# Reading a minibinder interface, one round at a time

The starting design is a 90-residue helical minibinder modelled against an excinuclease ATPase subunit from Caulobacteraceae, possibly a single domain of that protein.

Target: MAILIPRRRLGAAVLALSLAFGPGLGQAAATKPTDEVTDAPLSVLQKPENLDRIGRDITFVFADAPGPIPQEGRLRSRKQVRNSKNAQADCEAALVLSLEGFAASARKHGATRVINMRSFWGGYPTSSAQTYKCARSKKMTSISLVGTLEGVK

Starting binder: SEEEEIRKEFYEELRELVKEVKKKYPYLSKEEVEGLMDKIDDYEKVKGDMEDLAVELIEEFEGFLPDPDDFEEVKEQLVELYEEYKRRKQ

The binder lies along a target strand running from Arg74 to Arg82. Its Gly63 and Pro66 form backbone hydrogen bonds with the strand, while its Glu32 and Glu60 make salt bridges to target Lys79 and Arg78. Binder Tyr27 and Asp67 meet a neighboring target helix, and binder helix 4 reaches toward target Val14.

All structures and binding effects here are predictions from computer models, not measurements. Each round mutates the reference, meaning the best design so far, and is compared with it.

## Helix 4 and the loop before helix 2

Problem 1. What does the charge reversal E76K do in binder helix 4?

Solution. Predicted binding is about the same. Glu76 only grazes target Leu10, and Lys76 finds no lasting partner as the binder shifts. Neither charge appears to matter here, and the reference stays.

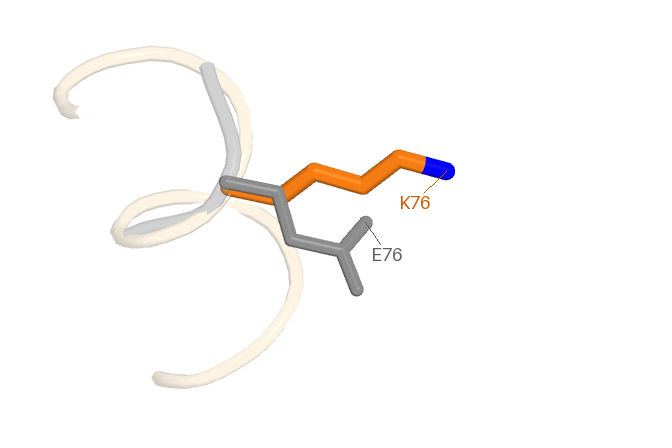
E76K, with the old binder laid onto the new pose, shows the old side chain in gray and the new in orange; target residues, blue in these close-ups, are too distant to draw here. The close-ups each come from a single predicted structure, whose polar contacts are dashed; the discussion ignores those that don't recur across predictions.

Problem 2. How does Y27K, in the loop before binder helix 2, affect binding?

Solution. It is expected to hurt badly. Tyr27 rests against Glu100, Gly101 and Ala104 of the target helix, but with lysine the binder cannot be placed reliably. Glycine and alanine leave a shallow surface that probably suits a flat ring better than a flexible, charged chain.

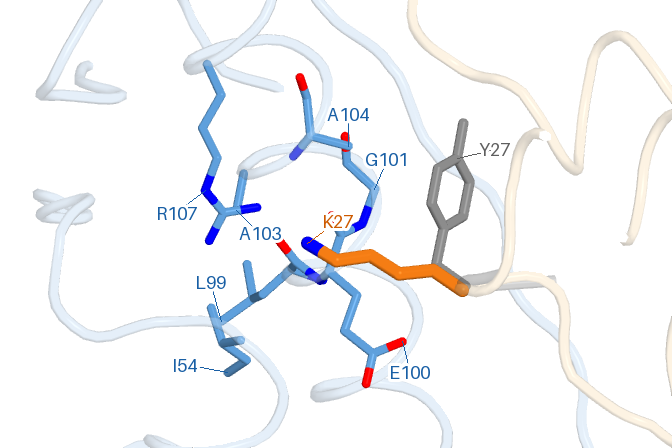
Y27K, with the variant laid onto the earlier pose, near target Glu100, Gly101 and Ala104.

Problem 3. What follows from E80Q, which removes a charge from binder helix 4?

Solution. The variant is predicted to bind about as well as the reference, which is kept. Gln80 meets target Leu10, where Glu80 has no regular partner. The binder also moves, so that its Glu32 hydrogen-bonds to the backbone of target Gln80 and its Val55 touches target Phe21. Added contacts do not automatically improve a design.

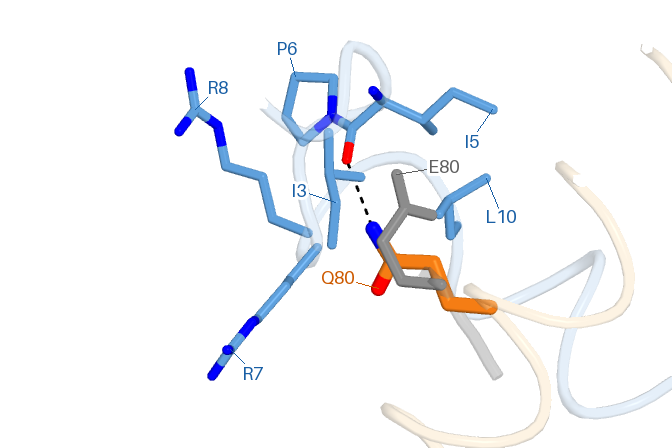
E80Q beside target Arg7, Arg8 and Leu10.

## Around the target strand

Problem 4. What happens with L28I/G63W, in the binder's loop before helix 2 and in its helix 3?

Solution. The pair is expected to help and becomes the reference. Ile28 brushes target Lys79 just as Leu28 does. Trp63 keeps glycine's backbone hydrogen bond with target Arg78 and adds side-chain contact with that arginine and with target Ala29.

As the binder settles, the Tyr27 backbone bonds to target Lys79, Glu32 bonds to the backbone of target Gln80, and Glu62 meets target Arg76. A broad indole ring covering surface that glycine leaves bare is a plausible explanation, but neither mutation is tested alone.

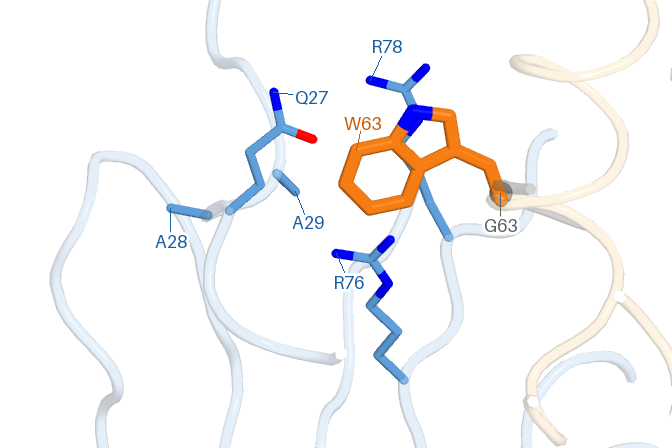
G63W among target Gln27, Ala28, Ala29, Arg76 and Arg78.

## Helices 3 and 4 beside the target's early residues

Problem 5. How does the binder respond to V55K in helix 3?

Solution. Little change in binding is expected. Val55 sits against target Ala16, whereas Lys55 has no persistent contact in the adjusted pose. This small hydrophobic contact seems dispensable, and the reference is unchanged.

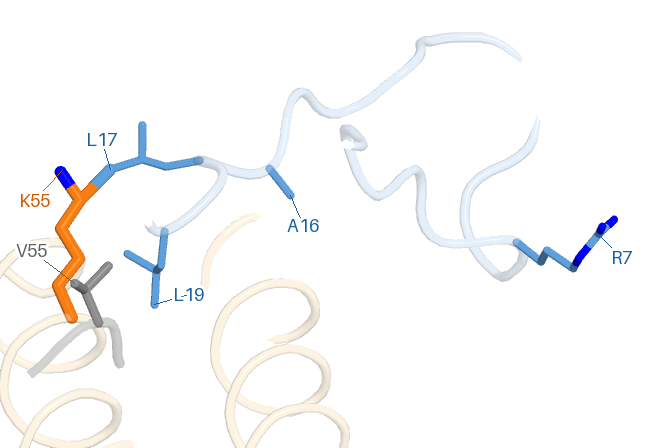
V55K near target Ala16, Leu17 and Leu19.

Problem 6. What comes of shortening an acidic side chain in binder helix 4 with E72D?

Solution. The predicted effect is neutral. Glu72 skims target Phe21 and Gly22, and the shorter Asp72 loses that touch as the binder shifts. There is apparently little to lose, and Glu72 stays.

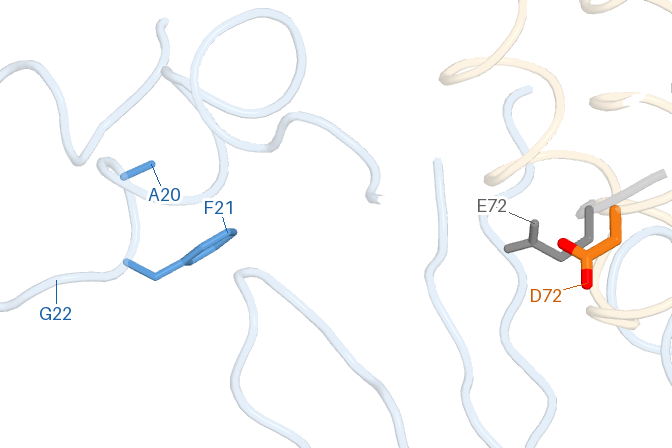
E72D near target Ala20, Phe21 and Gly22.

## Helix 2 and its preceding loop

Problem 7. What is the effect of Y27N/E31W, in the binder's loop and helix 2?

Solution. This variant is predicted to bind worse, and it adopts a different pose. Tyr27's hold on target Lys79, Glu100, Gly101 and Ala104 gives way to a faint contact between Asn27 and target Gln71. Glu31 lies against target Val81 and Arg82, but Trp31 hydrogen-bonds to target Glu72 and touches target Gly73, Leu75, His109 and Val152. Losing the tyrosine ring may contribute, as round 2 suggests, though the two effects cannot be separated.

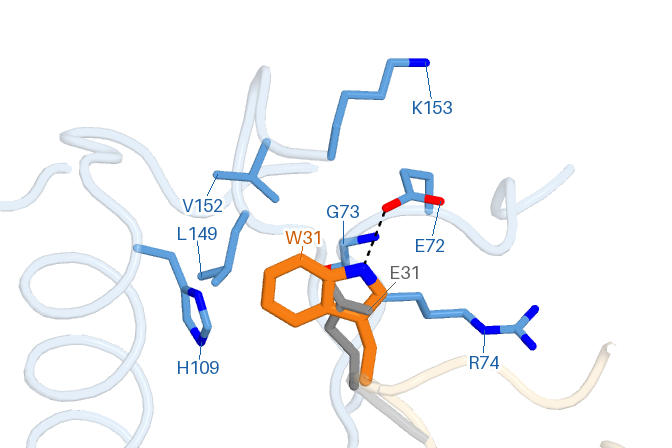
E31W, with the old binder laid onto the new pose, near target Glu72, Gly73, His109 and Val152.

Problem 8. What does E32G do in binder helix 2?

Solution. Much worse binding is predicted, with no dependable placement of the binder. Glu32 forms a salt bridge with target Lys79 and a hydrogen bond to the backbone of target Gln80. Glycine has no side chain for either job and may also loosen the helix.

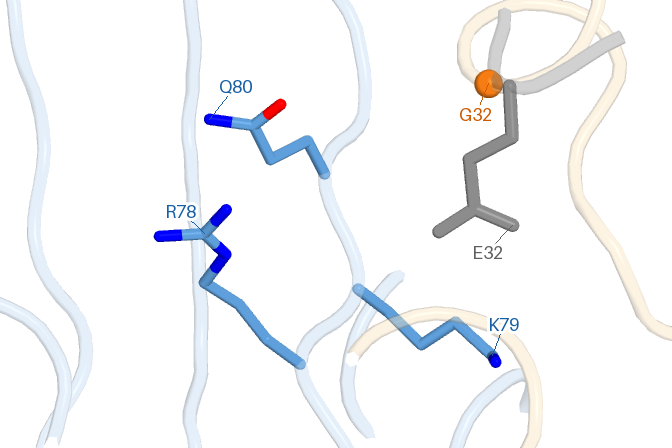
E32G beside target Arg78, Lys79 and Gln80.

## Aromatic positions in helices 4 and 1

Problem 9. How does F71I, in binder helix 4, compare with the reference?

Solution. It is predicted to bind better and is carried forward. Phe71 touches target Ala20, while Ile71 makes no consistent target contact. The binder repositions, and its Tyr27 leaves target Ala104 while its Glu62 gives up packing and a salt bridge with target Arg76. These losses do not explain the gain; the smaller residue may let the binder seat differently.

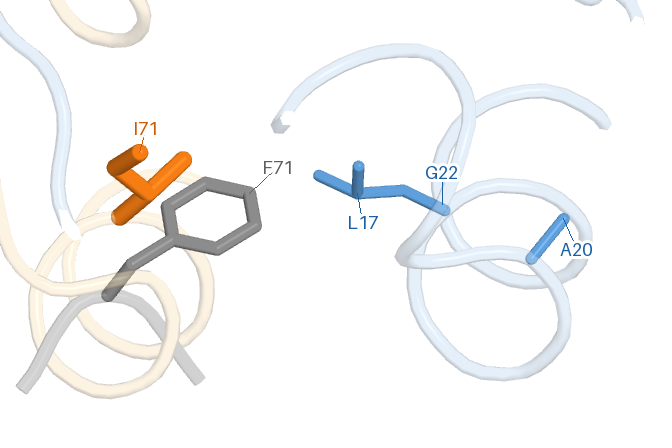
F71I near target Leu17, Ala20 and Gly22.

Problem 10. What happens when Y11A removes a ring from binder helix 1?

Solution. The mutation is expected to help, and it joins the reference. Neither Tyr11 nor Ala11 holds a contact with the target. The binder moves, and its Glu32 stops packing against target Lys79 but retains the salt bridge. Any benefit is presumably indirect, perhaps through alanine's preference for helices.

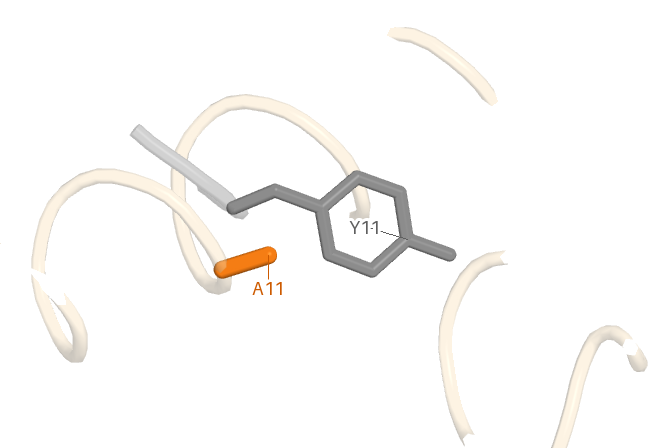
Y11A, with no target residue near enough to draw.

## The binder loops that face the target helix

Problem 11. What does Y27D do in the loop before binder helix 2?

Solution. The variant is predicted to bind far worse and is dropped. Like Tyr27, Asp27 touches target Glu100 and Gly101 and bonds through its backbone to target Lys79. It also gains side-chain contact and a salt bridge with that lysine, but in the altered pose binder Glu32 loses its own bridge and merely leans against Lys79.

The new bridge thus replaces an existing one, and places a negative charge near target Glu100. Lysine also fares badly at position 27, so the missing ring is the likelier common cause.

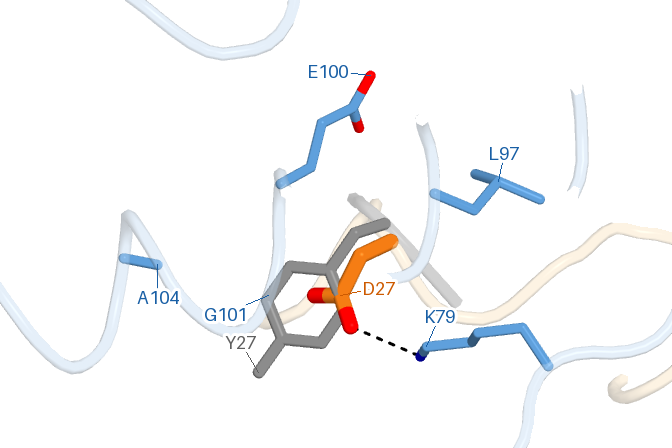
Y27D beside target Lys79, Glu100, Gly101 and Ala104.

Problem 12. How does D67G/Y82W fare, changing the loop after binder helix 3 along with helix 4?

Solution. Together they are expected to hurt severely, and no trustworthy pose emerges. Asp67 contacts target Leu75 and hydrogen-bonds to target Ser105 and His109, while Tyr82 only brushes target Val14. Removing the aspartate's hydrogen bonds looks the more likely cause, but this pair cannot establish that.

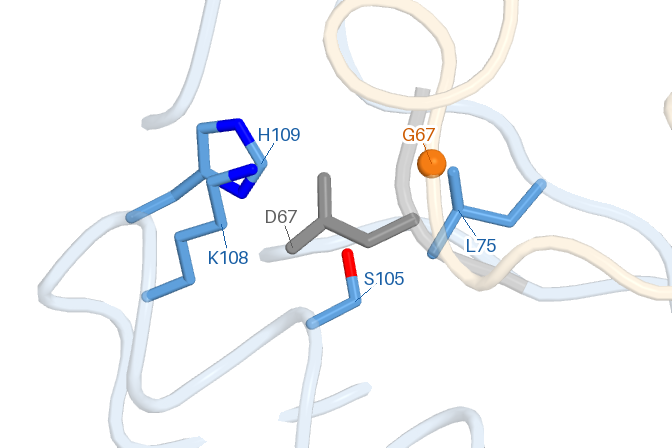
D67G near target Leu75, Ser105, Lys108 and His109.

## From the end of helix 3 into helix 4

Problem 13. What is the result of E62F in binder helix 3?

Solution. Predicted binding is worse, so Glu62 stays. Its backbone hydrogen-bonds to target Arg76, whereas Phe62 simply rests against that residue. The ring may disturb the local geometry, and it removes a negative charge near an arginine-rich strand.

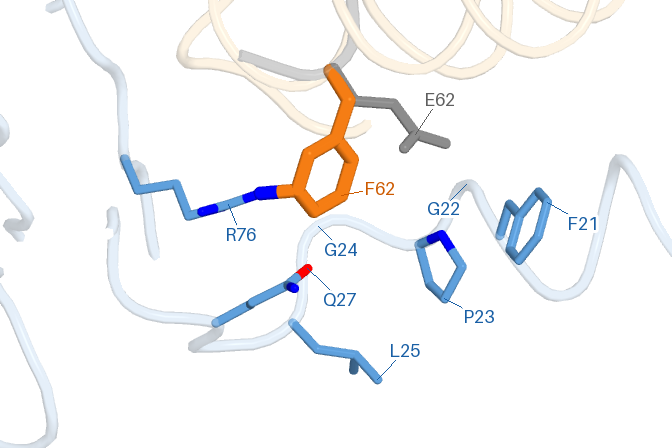
E62F near target Phe21, Gln27 and Arg76.

Problem 14. What does Y82D, on its own, do in binder helix 4?

Solution. It is expected to hurt and is not kept. Tyr82's light touch on target Val14 disappears with Asp82, and the binder moves. So faint a contact hardly explains the loss; the ring may also support the binder's own fold.

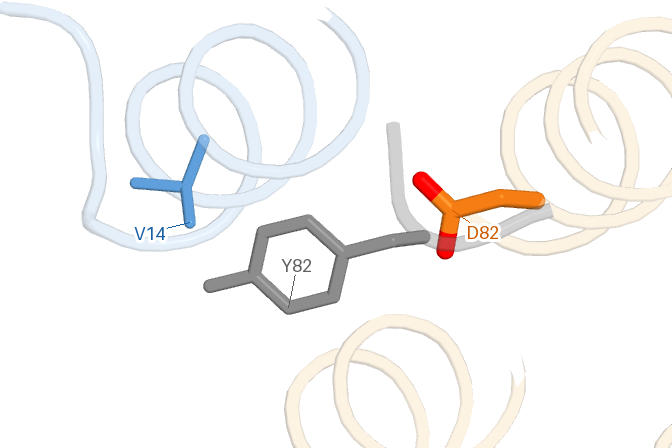
Y82D beside target Val14.

Problem 15. What follows from L65A, in the loop after binder helix 3?

Solution. The variant is predicted to bind much worse, and its position on the target becomes uncertain. Leu65 only just reaches target Arg76 and Ser77, so direct contact says little. It may instead brace the loop, holding binder Phe64 and Pro66 where their backbones can bond to the target strand.

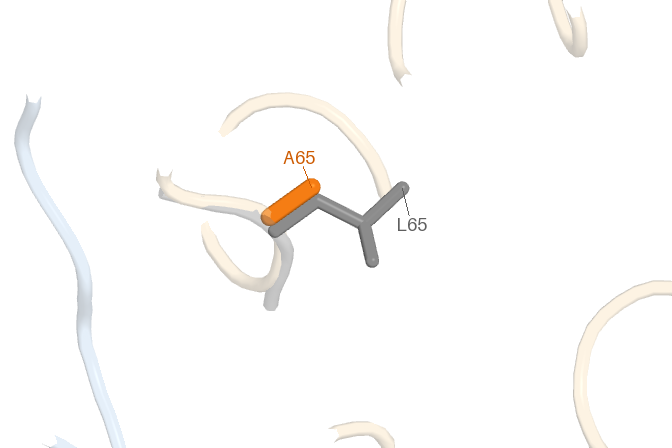
L65A, with no target residue close enough to show.

Problem 16. What does D67F do in the same binder loop?

Solution. It is expected to hurt greatly, leaving no convincing bound arrangement. Phenylalanine cannot reproduce Asp67's hydrogen bonds to target Ser105 and His109, and may crowd the site. Lost polar contacts would fit both this result and the glycine variant in round 12.

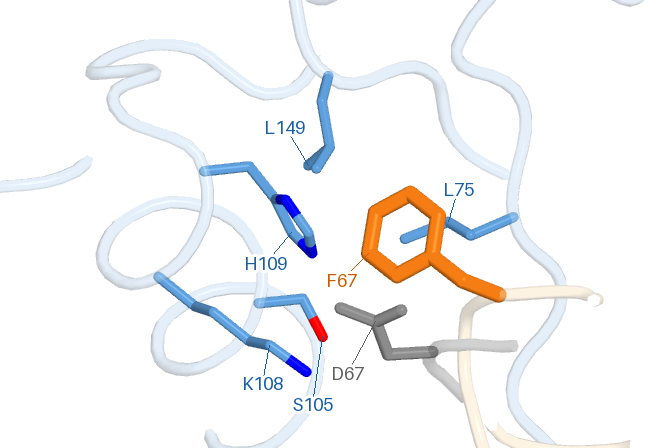
D67F near target Leu75, Ser105, Lys108 and His109.

## What this target wants

The best design overall is the reference from round 10, carrying Y11A/L28I/G63W/F71I. It is predicted to bind far better than the start, and its interface is modelled with confidence.

Final binder: SEEEEIRKEFAEELRELVKEVKKKYPYISKEEVEGLMDKIDDYEKVKGDMEDLAVELIEEFEWFLPDPDDIEEVKEQLVELYEEYKRRKQ

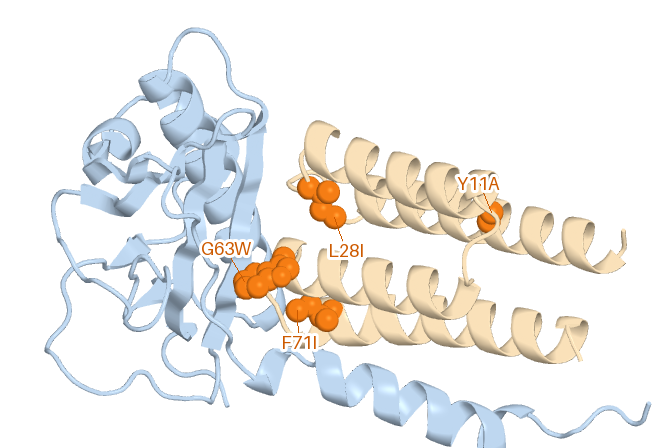
The final complex, with the target pale blue, the binder pale orange and side chains that differ from the start as orange spheres.

The predictions favor a binder whose backbone follows the target strand, with Tyr27, Glu62, Trp63, Phe64 and Pro66 hydrogen-bonding to target Arg76, Arg78 and Lys79. Acidic side chains complement the target's positive charges: binder Glu32 pairs with Lys79, Glu60 with Arg78, Glu34 with Arg82 and Asp70 with Lys108. Of these, only Glu32 is tested by mutation.

Against the target helix, the models favor an aromatic ring at binder position 27, over Glu100 and Gly101, and a short hydrogen-bonding acid at 67, facing Ser105 and His109. Tryptophan at 63 appears well suited to covering target Gln27 to Ala29 and the nearby arginines, though its benefit is seen only together with Ile28.

Within the binder, the predictions favor keeping Leu65 and Tyr82 despite their slight target contacts, and using the smaller Ala11 and Ile71. Positions 55, 72, 76 and 80 tolerate the mutations tried. The changes to avoid are charge at 27, glycine at 32, phenylalanine at 62 or 67, alanine at 65 and aspartate at 82.